# Side-chain changes in a nanobody against a CID domain-containing protein

The target is a CID domain-containing protein from Mesangiospermae, or possibly one domain of it.

Target sequence: MNKAKQVVETWDRQFHGSPREKRLAFLYLANDILQNSRRKGSEFVGEFWKVLPDALRDVIQNGDDFARNAALRLICIE

Starting nanobody, numbered sequentially along the chain: QVQLQESGGGLVQPGGSLRLSCAASGFNSRDSVFSWVRQAPGEGREWVSSIAWGTGATWYADSVKGRFTIARDNVKNTLYLLMDSLKSDDTAVYYCAKGPFMSLDRESVYWGQGTQVTVSS

Co-folded model of the target and the binder:
């Protein structure tokens, strides 16, 4: 019944199935969904909190300098 | 309005430990990410660690992983950095910072004034 859960689970599968160089784009997609959902209610916030910490950690640890800095900016550093 | 005040810095020998504190007020805890960022003399800022206040999720720079622990006290609205196994390379001014989770708006990032940590034999 929770459409946010289904969307986020699909996002998480696609993130993990994607090559390294595409994973930053998934983080930006999640950010866009979250920005829109904050204005309209927050079902997405709770569901994305289940997967985003690990996804951010992956990009921070394994991305190139551009991807790492972009991911750090999404958690409001620099 | 958000106010951040660091404390707990000082002089310590290599291998020693310190606990930094950041007293925070004027924020909504749900979507806030708090970070420690340090700056050594003559160098740029270096991200150290972050915590998502609402959920407790944490992130660490490779240079401090296993030695530093970020934590928060939701009752006292205080952010901590527990530093163990300190090295001379950890000498820096340590700043706490607060911003919104998953935002590209740098203008919503707030900084404290910093606290000096010096690791010297």
């Amino acid at each position: 019944m929770n459409k946010a859960k289904q969307v986020v689970e699909t996002w998480d599968r696609q993130f993990h199935g994607s090559p390294r160089e595409k994973r930053l784009a998934f983080l930006y997609l999640a950010n866009d969904i979250l920005q829109n959902s904050r204005r309209k209610g927050s079902e997405f916030v709770g569901e994305f909190w289940k997967v985003l910490p690990d996804a951010l950690r992956d990009v921070i640890q394994n991305g190139d300098d551009f991807a790492r800095n972009a991911a750090l900016r999404l958690i409001c550093i620099e | 309005q958000v106010q951040l005040q660091e404390s707990g810095g000082g002089l310590v020998q290599p291998g020693g430990s310190l606990r930094l504190s950041c007293a925070a007020s004027g924020f909504n805890s749900r979507d806030s990410v708090f970070s420690w960022v340090r700056q050594a003399p003559g160098e740029g800022r270096e991200w150290v660690s972050s915590i998502a206040w609402g959920t407790g999720a944490t992130w660490y720079a490779d240079s401090v992983k296993g030695r530093f622990t970020i934590a928060r006290d939701n009752v006292k609205n205080t952010l901590y950095l527990l530093m163990d196994s300190l090295k001379s390379d950890d000498t820096a001014v340590y700043y706490c910072a607060k911003g919104p989770f998953m935002s590209l708006d740098r203008e919503s990032v707030y900084w404290g004034q910093g606290t000096q940590v010096t690791v010297s034999s």

Nothing here is measured: all structures and effects on binding are computed predictions.

## Step 1: Arg30 to glutamate, Val109 to alanine

The binder receives glutamate in place of Arg30 in CDR1 and alanine in place of Val109 in CDR3. Arg30 has no stable contact with the target, while Val109 rests on target Cys76.

Predicted binding is far worse than that of the starting design, which remains the baseline. No reliable bound arrangement emerges. Alanine may cover Cys76 too poorly, but the charge reversal could also contribute.

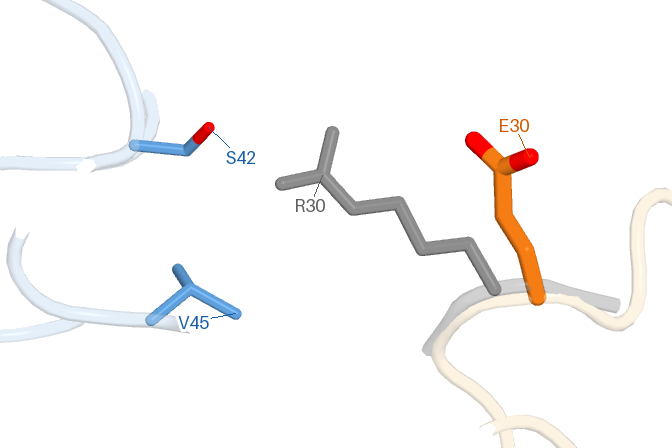
Glutamate in place of Arg30, overlaid on the earlier pose near target Ser42 and Val45, with the old side chain gray, the new one orange and target residues blue. The close-ups each come from a single predicted structure, whose polar contacts are dashed; only those that persist from model to model count as bonds in the text.

## Step 2: Arg30 to isoleucine, Ser103 to glycine

Isoleucine in place of Arg30 accompanies glycine in place of Ser103, a CDR3 residue whose backbone hydrogen-bonds to that of target Leu74.

The variant likely ranks below the baseline as a binder and is dropped. Its placement is uncertain. Glycine can form the same backbone bond, but its flexibility may loosen the loop.

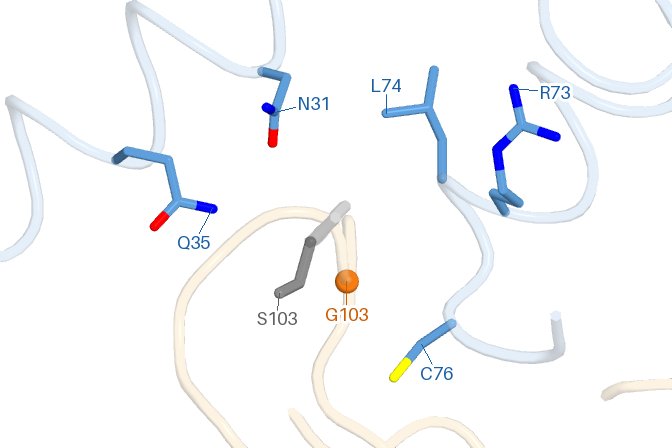
Glycine in place of Ser103, near target Arg73, Leu74 and Cys76.

## Step 3: Met102 to leucine, Val109 to alanine

CDR3 takes leucine in place of Met102 and alanine in place of Val109. Met102 lies among target Ala30, Asn31, Leu34, Leu52, Leu56 and Leu74, its backbone bonding to Gln35 and Leu74.

The pair greatly hurts predicted binding and is discarded. The modelled complex is unreliable. Branched leucine may fit this largely nonpolar pocket less well than flexible methionine, although Ala109, shared with step 1, is equally suspect.

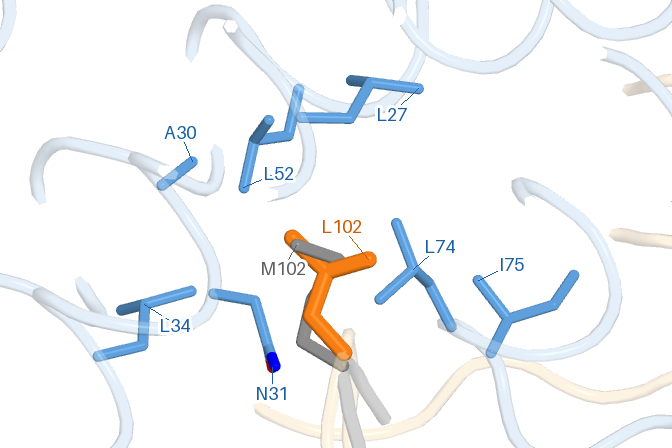
Leucine in place of Met102, among target Leu34, Leu52 and Leu74.

## Step 4: Ala57 to tyrosine

CDR2 receives tyrosine in place of Ala57, whose methyl group touches target Pro53.

With this change, the complex is predicted to be much tighter, and the variant becomes the baseline. Tyr57 lies against target Pro53, Asp54 and Arg57. It hydrogen-bonds to the backbone of Pro53 and Asp54 and to the side chains of Asp54 and Arg57. A broad ring with a polar tip seems to suit this helical surface, outweighing the lost contact between binder Trp59 and target Leu56.

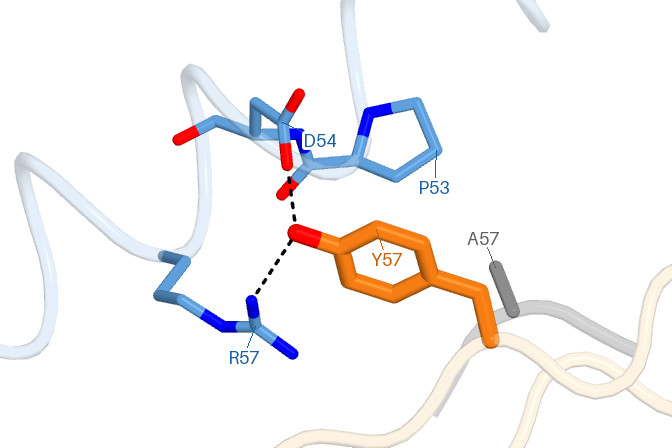
Tyrosine in place of Ala57, beside target Pro53, Asp54 and Arg57.

## Step 5: Arg30 to aspartate, Tyr57 to alanine

This step puts aspartate in place of binder Arg30 and alanine in place of Tyr57, which engages target Pro53, Asp54 and Arg57.

Predicted affinity falls sharply, so the baseline stands. Ala57 reaches only Pro53, Asp30 finds no lasting partner, and binder Arg45 gains a contact with target Glu78. Since this undoes step 4, losing tyrosine is the likely cause.

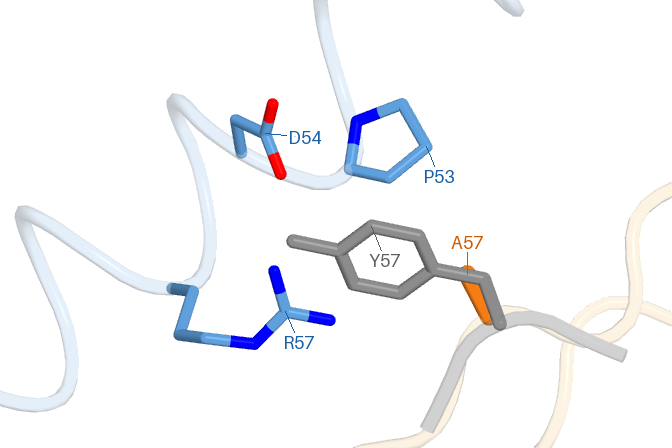
Alanine in place of Tyr57, beside target Pro53, Asp54 and Arg57.

## Step 6: Arg30 to aspartate, Tyr57 to serine

Aspartate in place of binder Arg30 now comes with serine in place of Tyr57, on the same target helix.

Computed binding is far worse than the baseline's, and neither change is kept. No dependable pose results. Serine offers a hydroxyl, but probably lacks the ring's reach and packing surface.

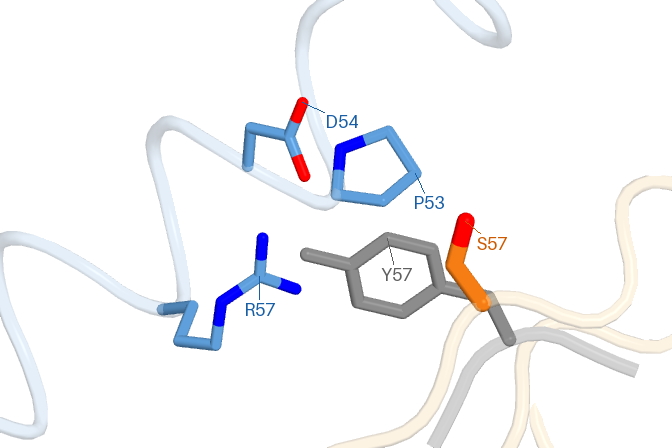
Serine in place of Tyr57, beside target Pro53, Asp54 and Arg57.

## Step 7: Thr58 to isoleucine, Gly99 to glutamate

The binder takes isoleucine in place of Thr58 in CDR2 and glutamate in place of Gly99 in CDR3. The Thr58 backbone bonds to target Arg57, and Gly99 grazes target Cys76.

This variant likely ranks far below the baseline and is set aside. Its contacts cannot be assigned confidently. Burying a carboxylate near Cys76 could be costly, though isoleucine may share the blame.

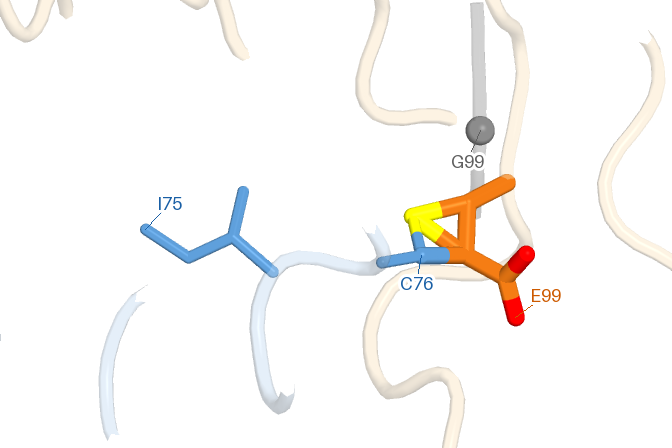
Glutamate in place of Gly99, near target Ile75 and Cys76.

## Step 8: Arg30 to lysine, Tyr57 to tryptophan

The binder changes are lysine in place of Arg30 and tryptophan in place of Tyr57, the hydrogen-bonding partner of target Asp54 and Arg57.

Together they badly hurt predicted binding, and the baseline stays. No convincing complex emerges. Lysine preserves the charge, so suspicion falls on tryptophan, which is bulkier than tyrosine and lacks its hydroxyl.

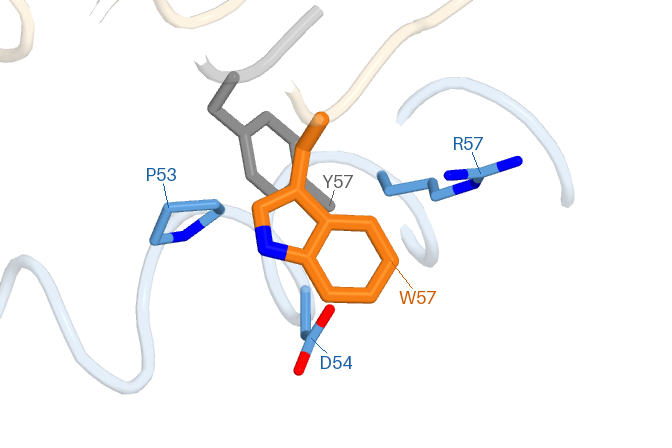
Tryptophan in place of Tyr57, beside target Pro53, Asp54 and Arg57.

## Step 9: Ser50 to valine, Ser103 to tryptophan

Valine in place of Ser50 in CDR2 joins tryptophan in place of Ser103 in CDR3. Ser50 brushes target Ile75 and Ile77, while Ser103 pairs with the backbone of target Leu74.

The complex is predicted to be much weaker, and both changes are dropped. Its geometry is unresolved, but either larger side chain might crowd this stretch of the target.

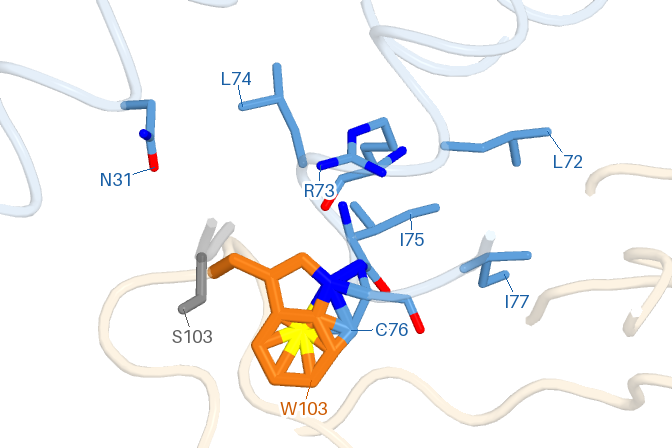
Tryptophan in place of Ser103, near target Asn31, Arg73 and Leu74.

## Step 10: Met102 to asparagine

The binder receives asparagine in place of Met102, which nestles against target Asn31, Leu34, Leu52, Leu56 and Leu74.

Expected affinity falls steeply, so methionine stays. Although no trustworthy pose is found, the loss belongs to this single change. A short, polar amide probably cannot replace a long, nonpolar side chain among leucines.

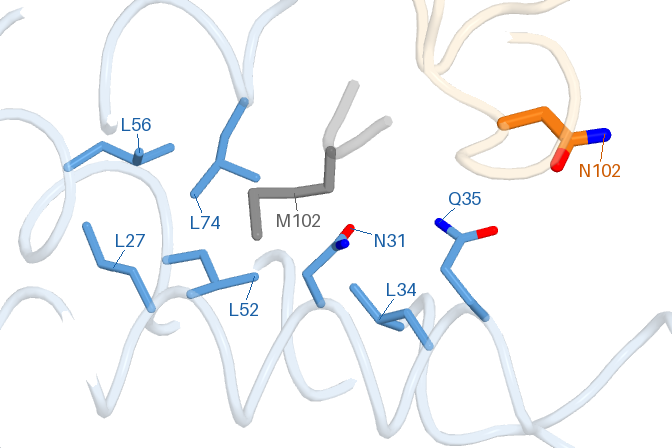
Asparagine in place of Met102, overlaid on the earlier pose among target Leu34, Leu52, Leu56 and Leu74.

## Step 11: Arg30 to aspartate, Gly99 to proline

Aspartate in place of binder Arg30 is paired with proline in place of Gly99, which just reaches target Cys76.

Predicted binding is far poorer than that of the baseline, which is retained. The binder has no well-defined position. Proline restricts the backbone and may distort CDR3, but its effect is not isolated.

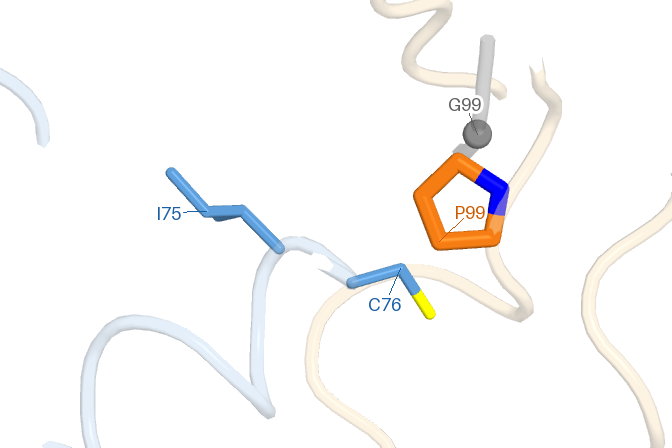
Proline in place of Gly99, near target Ile75 and Cys76.

## Step 12: Ala52 to leucine, Pro100 to isoleucine

The binder takes leucine in place of Ala52 in CDR2 and isoleucine in place of Pro100 in CDR3. The old residues touch target Trp49 and Cys76, respectively.

The variant likely ranks above the baseline and replaces it. Leu52 still meets Trp49, while Ile100 only skims target Arg38, Ile75 and Cys76. Binder Asp31 gains contact with target Trp49, and binder Phe101 with target Pro53, but Ser103 loses its backbone bond to target Leu74. The loops may settle more favorably, though the contacts offer no clear explanation.

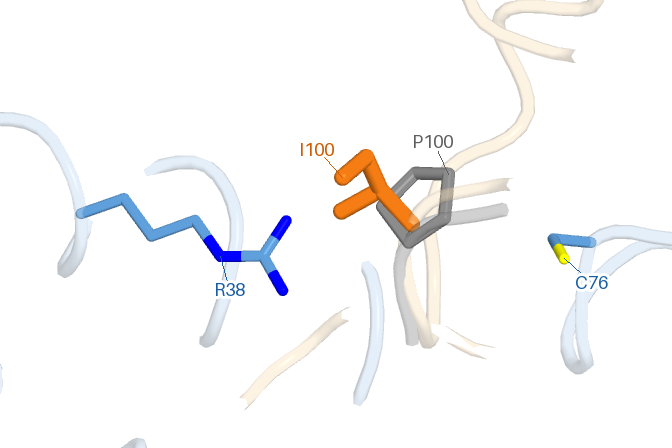
Isoleucine in place of Pro100, near target Arg38 and Cys76.

## Step 13: Val33 to isoleucine, Gly99 to lysine

Isoleucine in place of Val33 in CDR1 accompanies lysine in place of Gly99. Val33 leans on target Ile75, and Gly99 lightly touches target Cys76.

The pair neither helps nor hurts predicted binding appreciably and is not adopted. Ile33 keeps the Ile75 contact. Lys99 bonds to the backbone of target Leu74 and lies along Ile75, Cys76 and Ile77. Binder Ser35 and Trp47 shift from target Ile77 to Cys76, and binder Phe101 leaves target Pro53, so gains and losses may cancel.

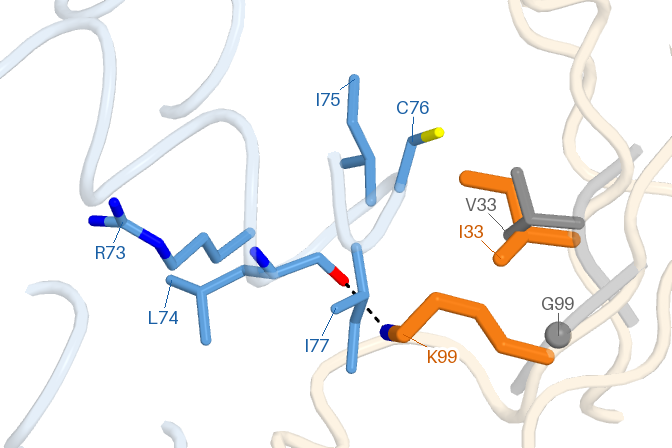
Lysine in place of Gly99 and isoleucine in place of Val33, beside target Arg73 through Ile77.

## Step 14: Leu52 to alanine, Gly99 to lysine

The binder receives alanine in place of Leu52, which touches target Trp49, and lysine in place of Gly99, next to target Cys76.

The modelled complex is tighter, making this the baseline. Ala52 still touches Trp49. Lys99 lines target Ile75, Cys76 and Ile77 and bonds to the backbone of both Arg73 and Leu74. Its amine plausibly suits carbonyls exposed at the helix end. However, lysine brings no net gain alongside Ile33 and Leu52 in step 13, so it cannot take sole credit.

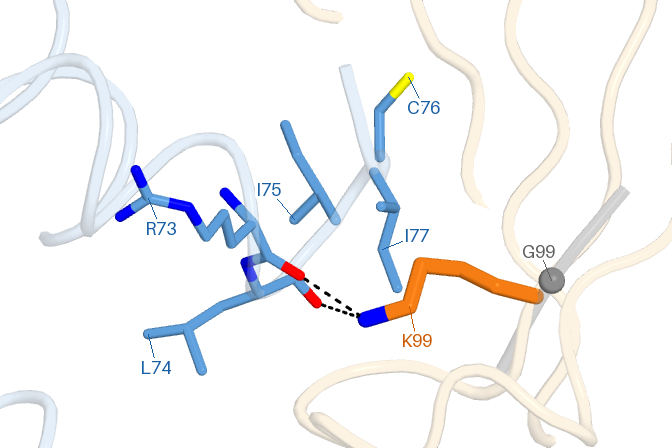
Lysine in place of Gly99, beside target Arg73 through Ile77.

## Step 15: Ser35 to glycine, Leu104 to lysine

Glycine in place of Ser35 in CDR1 comes with lysine in place of Leu104 in CDR3. Ser35 contacts target Cys76, and Leu104 rests on target Arg73 and Leu74.

Predicted affinity drops sharply, leaving the baseline unchanged. The bound arrangement is uncertain. Lysine may be repelled by Arg73, and glycine may remove support for Cys76.

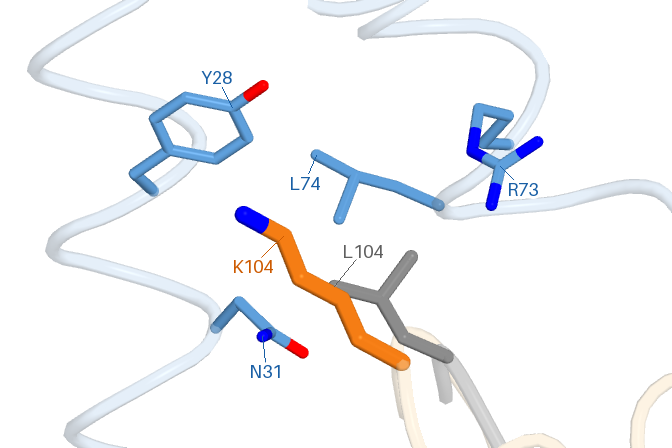
Lysine in place of Leu104, near target Tyr28, Asn31, Arg73 and Leu74.

## Step 16: Tyr57 to serine, Leu104 to isoleucine

The binder takes serine in place of Tyr57 and isoleucine in place of Leu104. Tyr57 covers target Pro53, Asp54 and Arg57, and Leu104 covers target Arg73 and Leu74.

Predicted binding is far worse than the baseline's, and neither change is kept. Ser57 touches only Pro53, without hydrogen bonds, and Ile104 merely grazes target Leu74 and Ile77. Both sites lose packing, but the earlier steps suggest that the missing tyrosine explains much of the decline.

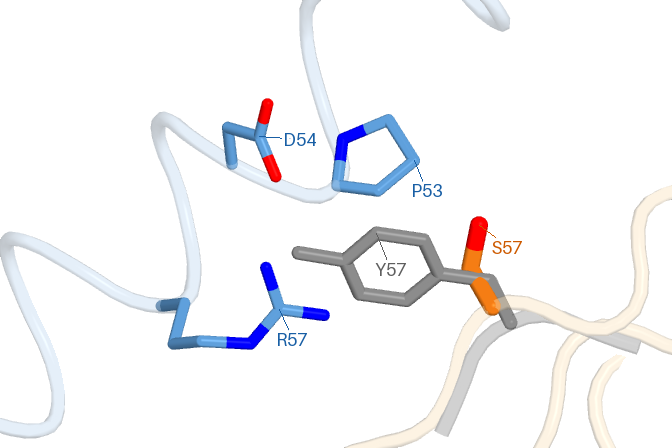
Serine in place of Tyr57, beside target Pro53, Asp54 and Arg57.

## What the target wants from a binder

The best design comes from step 14 and is predicted to bind far better than the start. It carries tyrosine in place of Ala57, lysine in place of Gly99 and isoleucine in place of Pro100.

Final sequence: QVQLQESGGGLVQPGGSLRLSCAASGFNSRDSVFSWVRQAPGEGREWVSSIAWGTGYTWYADSVKGRFTIARDNVKNTLYLLMDSLKSDDTAVYYCAKKIFMSLDRESVYWGQGTQVTVSS

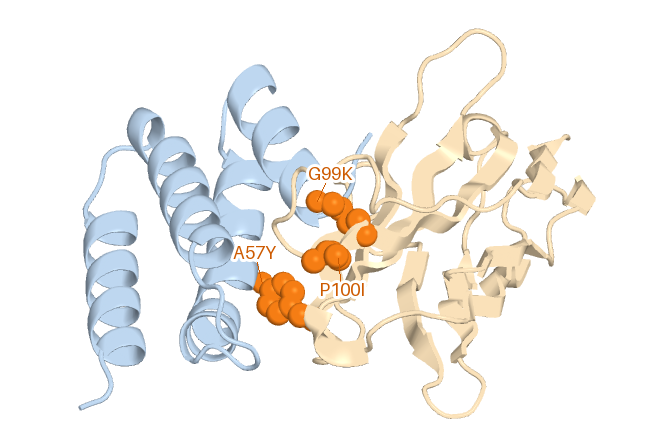
The final complex, with the target pale blue, the binder pale orange and the side chains that differ from the start as orange spheres.

The predictions most clearly favor tyrosine at binder position 57, packing and hydrogen-bonding against target Pro53, Asp54 and Arg57, and methionine at 102, in the leucine-lined pocket. Lysine at 99, reaching the target backbone, and isoleucine at 100 are favored only as parts of combinations. Position 52 accepts alanine or leucine against target Trp49.

Binder Trp47, Trp59 and Phe101, never varied, supply aromatic packing in the modelled interface, while Leu104 and Val109 add aliphatic contacts.

The predictions argue against alanine, serine or tryptophan at 57 and a short polar residue at 102. More tentatively, because paired changes blur the cause, they disfavor glutamate or proline at 99, glycine or tryptophan at 103, lysine at 104 and alanine at 109.